The target is an acylphosphatase, with this sequence: MEKAWAHLFIKGRVQGVFFRAFTRNVAVKLGLNGWVKNLYDGSVEAVFEGDKELIGQAIEHCRMGPPGAYVDDIEVTWEGYSGRERGFEVRY

The starting binder is a nanobody: QVQLQESGGGSVQAGGSLKLSCAASGRTFRIYSFGWFRQAPGQDREFVATIPSEDYINYADSVKGRFTISRDNAKNTGYLQMNSLKPEDTAVYYCAADVKREGGPYDDTDYWGQGTQVTVSS

Predicted complex (target, then binder):
């Protein structure tokens, strides 16, 4: 079982569609730690930490997005697991 | 802090109509987006509609053509006009708002109301 930490920048029509609430729900259902927040440039930033395969599933859910979202691109940076994330939170 | 208060729920016969309101109040703020969600007993909360500040309105497939989301920016109020109601529309309806505060650092926060019951009888 391989654990990882992933840092995402989600671009597109992703604010004003409750993307952060969607992302938290995905992470909680998959047992992932991390956080999600809106950025001033209109994108969504997220971190997932946990099982690498489950992080991959979370990223694919984010590509689909909640109803009303239109995801143009997701930039993903992978790093090793450090256990730095506790639970999953929406940041502001 | 921003507070959201839903109103307009109630009981109606199938085929009837209701209009929900969501009034936002609090310190100086701007509503970026209003959203409506619903939760029937024993089910997860589901998306119904969103209306951002731009011309970009979204509906769940199950309500398209029957529900209309709108907003009045002068009153900081969102609305959901529900027509041709069906028993499967029975749920607690929640208003949500994505809010940006004025005069300080950007504080882009989601707020949720306490919900209003809609009951549609056959």
């Amino acid at each position: 079982m391989e654990k990882a930490w992933a840092h995402l920048f989600i671009k597109g029509r992703v604010q004003g569609v409750f993307f952060r609430a969607f992302t938290r729900n995905v992470a909680v259902k998959l047992g992932l730690n991390g956080w999600v927040k809106n950025l001033y440039d209109g994108s969504v930033e997220a971190v997932f930490e946990g099982d690498k395969e489950l992080i991959g599933q979370a990223i694919e859910h984010c590509r689909m997005g909640p109803p009303g979202a239109y995801v143009d691109d997701i930039e993903v940076t992978w790093e090793g697991y450090s256990g730095r994330e506790r639970g999953f939170e929406v940041r502001y | 802090q921003v507070q959201l208060q839903e109103s307009g729920g109630g009981s109606v016969q199938a085929g009837g109509s209701l209009k929900l309101s969501c009034a936002a109040s609090g310190r100086t703020f701007r509503i970026y987006s209003f959203g409506w969600f619903r939760q029937a007993p024993g089910q997860d909360r589901e998306f119904v509609a969103t209306i951002p500040s731009e011309d970009y309105i979204n509906y769940a497939d199950s309500v398209k053509g029957r529900f209309t989301i709108s907003r009045d920016n002068a009153k900081n109020t969102g609305y959901l006009q529900m027509n041709s109601l069906k028993p499967e529309d029975t749920a607690v309806y929640y208003c949500a708002a994505d809010v940006k505060r004025e005069g300080g650092p950007y504080d882009d926060t989601d707020y949720w109301g306490q919900g209003t019951q809609v009951t549609v009888s056959s």

Residues are numbered sequentially along each chain, without an antibody numbering scheme. All structures and outcomes here come from a prediction model, so real binding may differ.

The site centers on a target loop containing G16, V17 and F18, followed by a helix carrying R20. Around them lie the target's R13, N38, Y40, P67, G68 and Y92. Initially, the nanobody's F37, T50, A96 and D110 pack on F18, while its D98, D108 and D110 form salt bridges with R20. Each mutant is built on the running best and compared with it.

## Mutant 1: T109I

According to the structural model, T109I increases binding to the target. This CDR3 position packs on the target's Y92 both before and after. Isoleucine keeps threonine's branched shape but is larger and has no hydroxyl, which probably suits the aromatic ring better. This mutant becomes the running best.

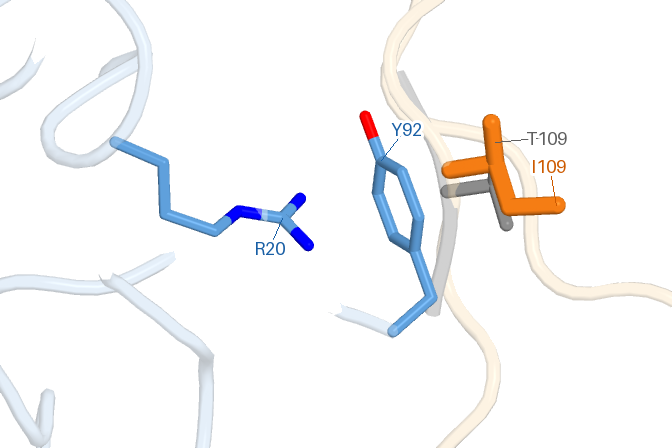
T109I beside target R20 and Y92, with the old side chain in gray, the new one in orange and target residues in blue. These views use one predicted model apiece and draw its polar contacts as dashes; the discussion ignores those that don't recur across predictions.

## Mutant 2: Y32M, Y56S, Y106T

With Y32M, Y56S and Y106T, the binder is predicted to bind about equally well. These tyrosines, one per CDR, rest on the target's G16, R13 and Y40 respectively, and none of their replacements keeps a steady contact. The rings seem dispensable, although the binder's W112 gains packing on target A21 and may compensate. The running best stands.

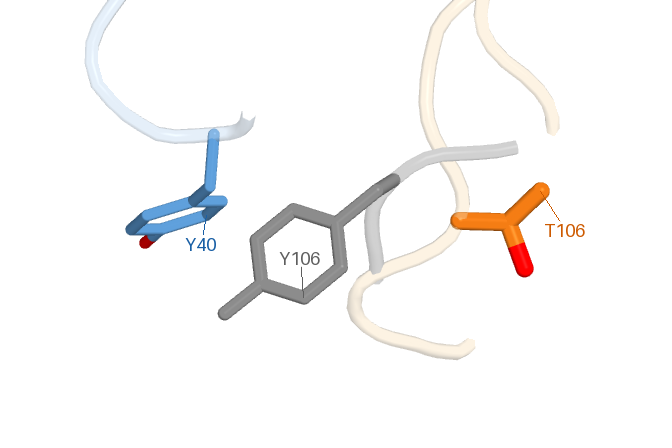
Y106T beside target Y40.

## Mutant 3: N58E, Y106T, D110M

In the predictions, combining N58E, Y106T and D110M appears to compromise binding. In CDR2, E58 still packs on target G68, while T106 again lets go of target Y40. In CDR3, M110 spreads over the target's F18, R20, V90 and Y92 but cannot keep aspartate's salt bridge with R20, and the pose shifts. The lost charge pair is a plausible cause, though not isolated here. None of these substitutions is kept.

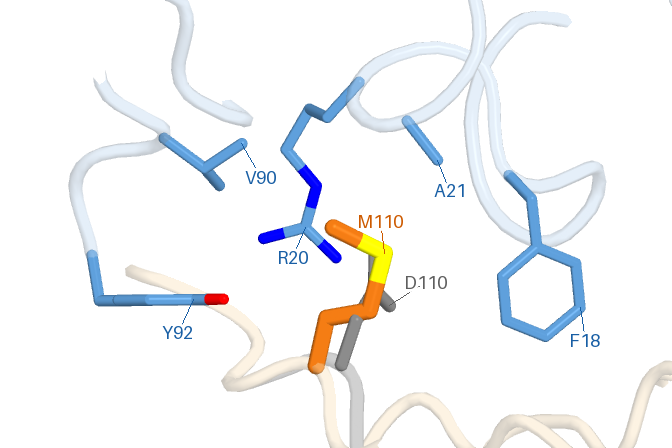
D110M with target F18, R20, A21, V90 and Y92.

## Mutant 4: S33N, Y106N

Per the model, S33N with Y106N probably impairs recognition of the target, and no reliable bound arrangement emerges. In the running best, CDR1's S33 hydrogen bonds to the backbone of target G16, and Y106 packs on target Y40. Since position 106 has already changed in a neutral mutant, suspicion falls on N33, which may be too large for serine's spot. The pair is dropped.

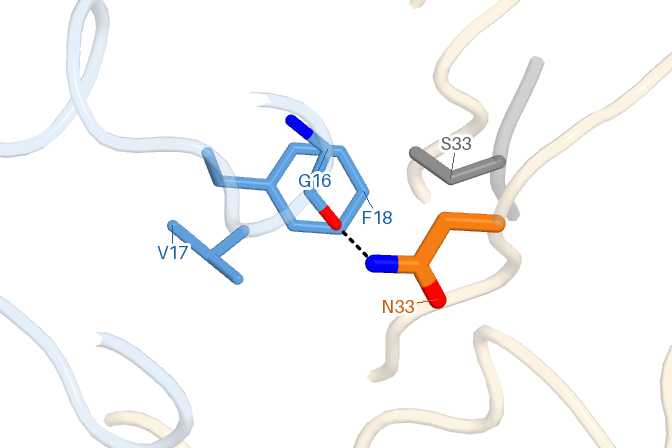
S33N beside target G16, V17 and F18.

## Mutant 5: Y32N, A97P, D107T

For predicted binding, the combination of Y32N, A97P and D107T is highly detrimental. The model cannot place this binder with confidence. Beforehand, Y32 packs on target G16, while CDR3's A97 and D107 only graze target F18 and Y92. Proline restricts the backbone and might distort the base of CDR3, but the blame cannot be assigned, and the running best stays.

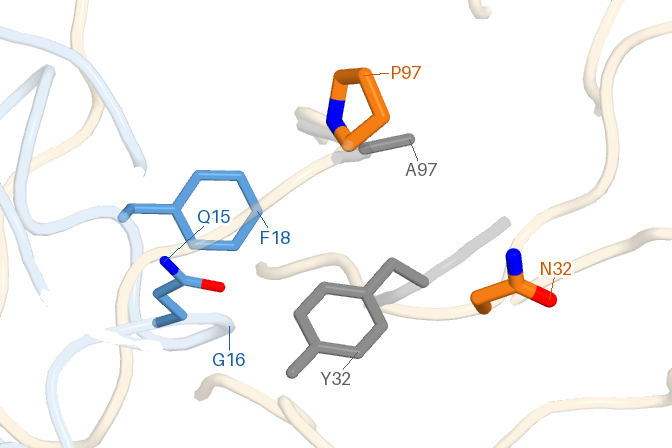
Y32N and A97P, overlaid on the earlier design's pose, with target Q15, G16 and F18.

## Mutant 6: Y56R, D98E, G104Y

Should Y56R, D98E and G104Y be made, recognition of the target is expected to improve. In CDR3, E98 retains aspartate's salt bridge with target R20 and adds hydrogen bonds to the backbone of target G16 and F18, presumably thanks to its longer reach.

That is the likeliest gain, though the substitutions are not tested separately. R56 replaces packing on target R13 with a nearby like charge, position 104 has no steady contact either way, and the binder's D110 stops packing on F18. All three substitutions enter the running best.

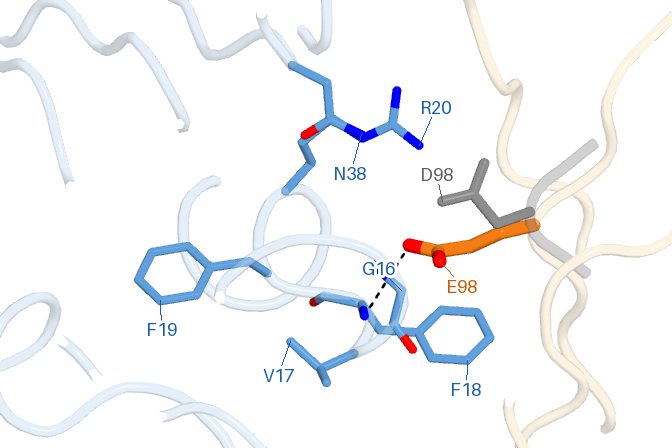
D98E with target G16, V17, F18, F19, R20 and N38.

## Mutant 7: Y106I, D108E

According to the structural model, Y106I with D108E decreases binding. I106 still packs on target Y40. Further along CDR3, E108 gains a hydrogen bond to the backbone of target G16 but loses aspartate's salt bridge with R20 and hydrogen bond to N38. Here the extra length may carry the acid away from its partners. Neither change is kept.

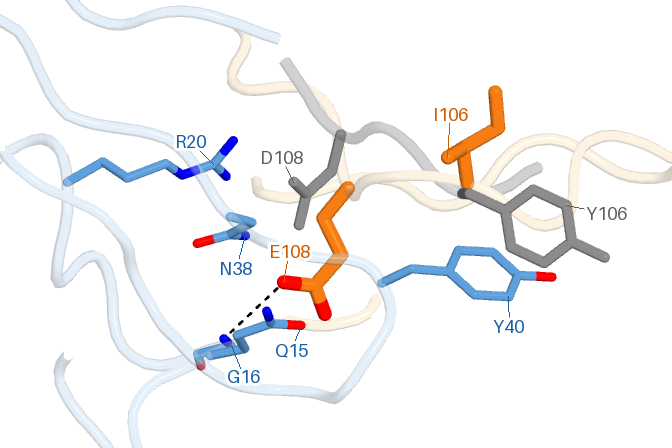
D108E and Y106I with target Q15, G16, R20, N38 and Y40.

## Mutant 8: P52L, Y106G

If P52L and Y106G are made, the binder is predicted to bind better. CDR2's P52 only brushes target G16, whereas leucine packs on V17 and F18, a natural match of nonpolar side chains. G106 gives up most contact with target Y40. The binder's R56 also gains a hydrogen bond to the backbone of target G68, while its D55 loses a salt bridge with R13. Leucine's packing is the more obvious explanation, but the substitutions come as a pair, and both join the running best.

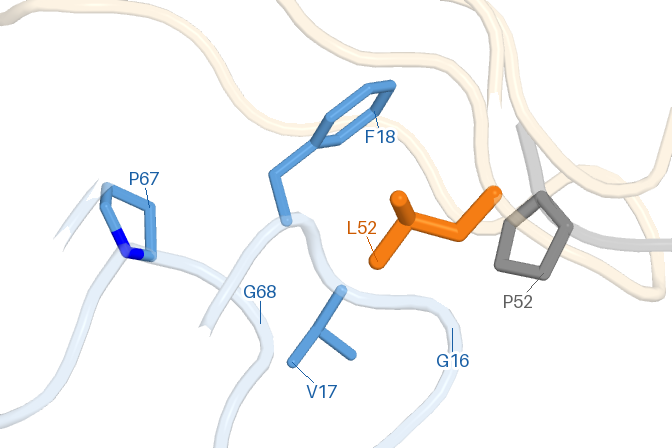
P52L with target G16, V17, F18, P67 and G68.

## Mutant 9: A96R

In the predictions, A96R appears to weaken binding. Both residues pack on target F18 from the base of CDR3, but with arginine the pose shifts. The binder's S33 loses its hydrogen bond to target G16, and its L52 leaves V17. A long, charged side chain probably crowds the space around F18, so alanine stays.

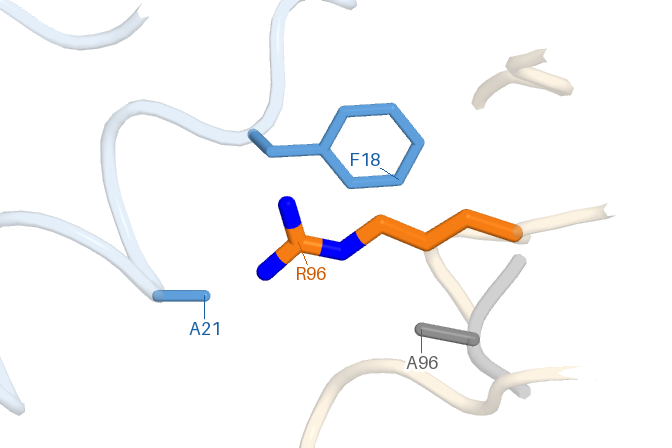
A96R beside target F18 and A21.

## Mutant 10: D110Y

Per the model, D110Y probably impairs recognition of the target. Tyrosine packs on the target's R20, A21 and V90, but the salt bridge with R20 and a backbone hydrogen bond to Y92 disappear. As with methionine, broader packing seems a poor trade for the negative charge. D110 remains.

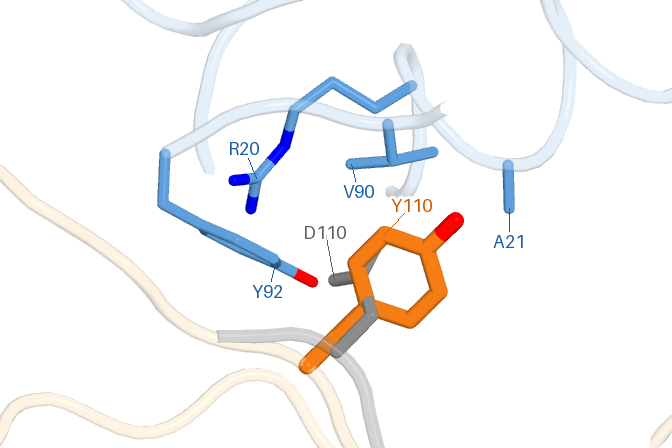
D110Y with target R20, A21, V90 and Y92.

## Mutant 11: L52V, D110A

For predicted binding, L52V with D110A is strongly detrimental. The shorter V52 loses target V17 and F18 and just skims G16. A110 has only glancing contact with target R20 and Y92, with no salt bridge. Weakening a nonpolar and a charged anchor together may explain the size of the drop. The running best is unchanged.

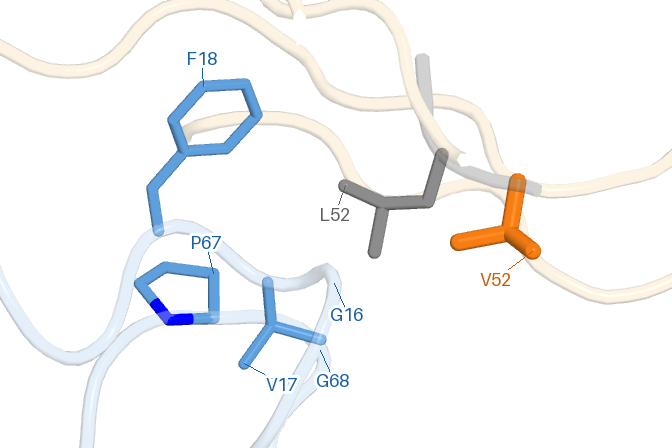
L52V with target G16, V17, F18, P67 and G68.

## Mutant 12: E54D, P105R

Should E54D and P105R be made, recognition is expected to continue largely unaltered. CDR2's position 54 has no steady target contact with either acid, and CDR3's position 105 stays at the fringe of target Y40. Elsewhere, the binder's D107 gains packing on target N38 while its L52 loses F18. The pair is not carried forward.

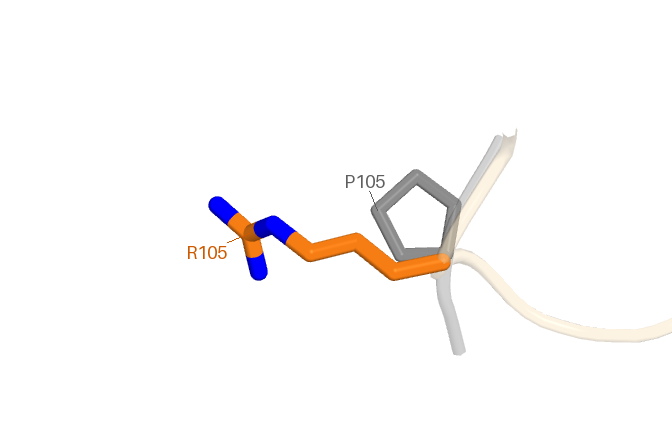
P105R, with no target residue close enough to be drawn.

## Mutant 13: S33D, R56I, A96W

According to the structural model, S33D, R56I and A96W together sharply decrease binding. No dependable pose remains to inspect. In the running best, S33 and A96 both sit against target F18, and R56 hydrogen bonds to target G68. A charge and a bulky ring may not fit around F18, and isoleucine lacks arginine's polar tip. All three are discarded.

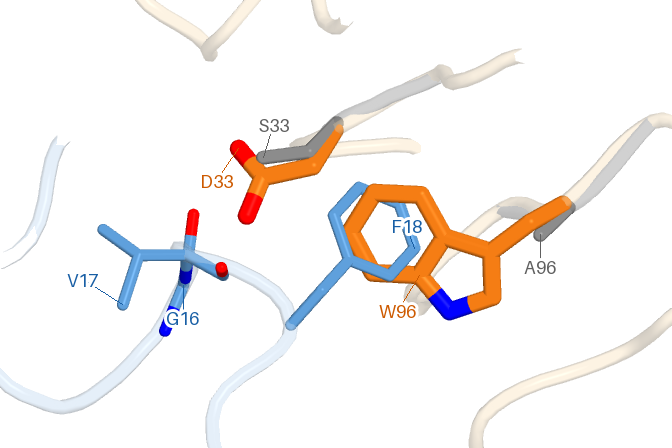
S33D and A96W, overlaid on the earlier design's pose, with target G16, V17 and F18.

## Mutant 14: T50I, I109L

If T50I and I109L are made, the binder is predicted to bind far worse. L109 still packs on target Y92, and CDR2's I50 touches target V17 as well as F18. However, the binder's S33 and L52 both lose their packing on F18. The larger I50 may displace its neighbors, though the contacts do not fully explain so large a loss. T50 and I109 stay.

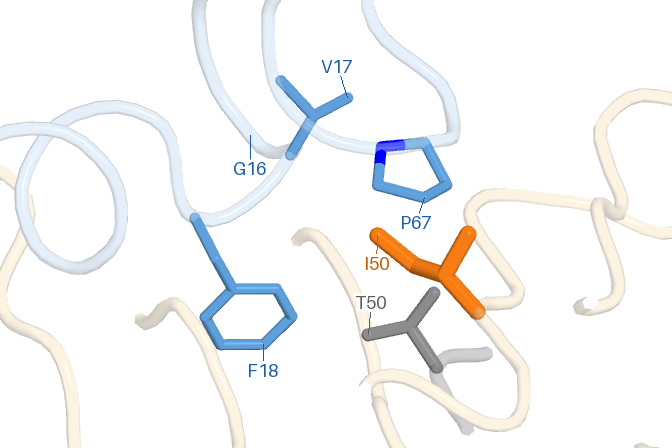
T50I with target G16, V17, F18 and P67.

## Mutant 15: N58Y, P105R

In the predictions, N58Y with P105R appears to boost binding. N58 packs on target P67, while tyrosine covers both P67 and G68, a proline and glycine surface well suited to a flat ring. R105 again only grazes target Y40, and the binder's D107 again picks up target N38. Because P105R was neutral alongside E54D, Y58 is the likelier contributor. Both substitutions enter the running best.

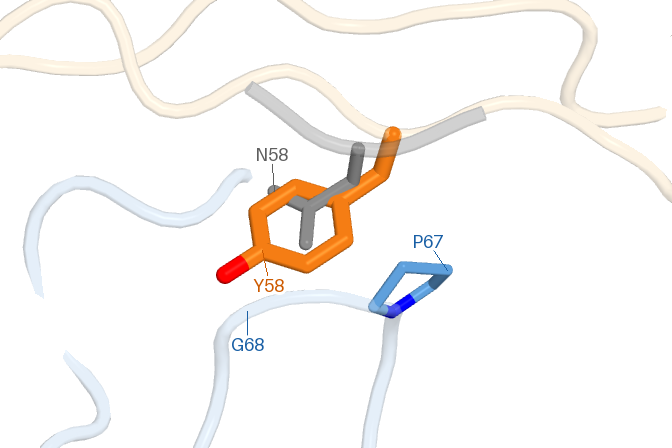
N58Y beside target P67 and G68.

## Mutant 16: S33Q, L52K

Per the model, S33Q with L52K probably impairs recognition severely. The binder's placement becomes too uncertain to read contacts. Glutamine replaces the small serine that hydrogen bonds to target G16, and lysine brings a charge where leucine packs on target V17 and F18. Either could disrupt the fit, and neither is kept.

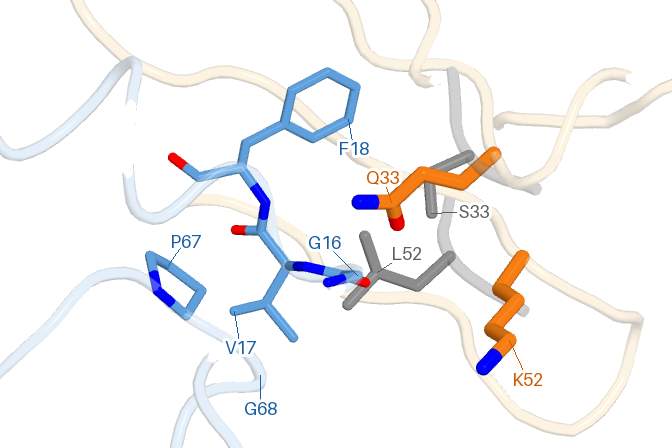
S33Q and L52K with target G16, V17, F18, P67 and G68.

## Mutant 17: G35F, D107R

For predicted binding, G35F with D107R is highly detrimental. No convincing complex emerges. CDR1's G35 lies at the edge of target F18, where a phenylalanine may find no room. D107 packs on target N38, and arginine reverses its charge in the vicinity of target R20. Their effects cannot be separated, and the running best stands.

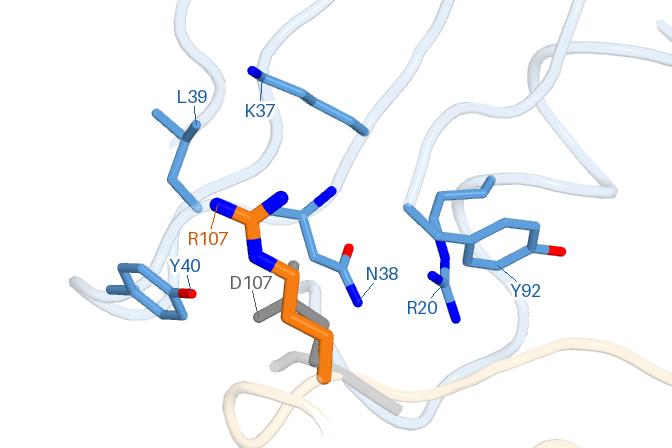
D107R with target R20, K37, N38, L39, Y40 and Y92.

## What this target wants

The overall best is mutant 15, carrying P52L, Y56R, N58Y, D98E, G104Y, P105R, Y106G and T109I. It has a confidently modelled interface and is predicted to bind far better than the starting nanobody.

Its sequence is: QVQLQESGGGSVQAGGSLKLSCAASGRTFRIYSFGWFRQAPGQDREFVATILSEDRIYYADSVKGRFTISRDNAKNTGYLQMNSLKPEDTAVYYCAAEVKREGYRGDDIDYWGQGTQVTVSS

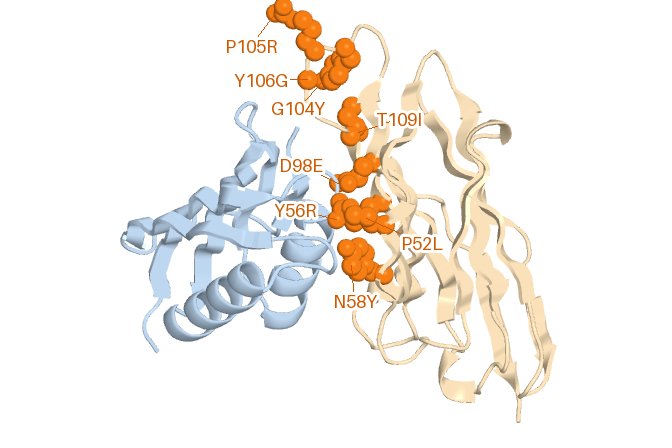
The whole final complex, with the target in pale blue, the binder in pale orange and side chains that differ from the start as orange spheres.

The predictions favor a close-fitting pocket around target F18. The binder's F37 and L52 supply nonpolar packing, while S33, G35, T50 and A96 stay small. Every mutant that enlarges one of those small residues fares worse, although only A96R is tested alone.

They also favor acids facing target R20: a glutamate at binder position 98, long enough to reach the loop backbone too, and an aspartate at 110. Aspartate also seems preferable at 108, though its final contact with R20 is through the backbone. Around this core, the model prefers isoleucine at 109 against target Y92 and, less certainly, tyrosine at 58 over target P67 and G68. Binder positions 54, 105 and 106 look more forgiving.

The changes to avoid, on these predictions, are crowding or adding charge around F18, shortening L52, and trading D110's salt bridge for extra packing.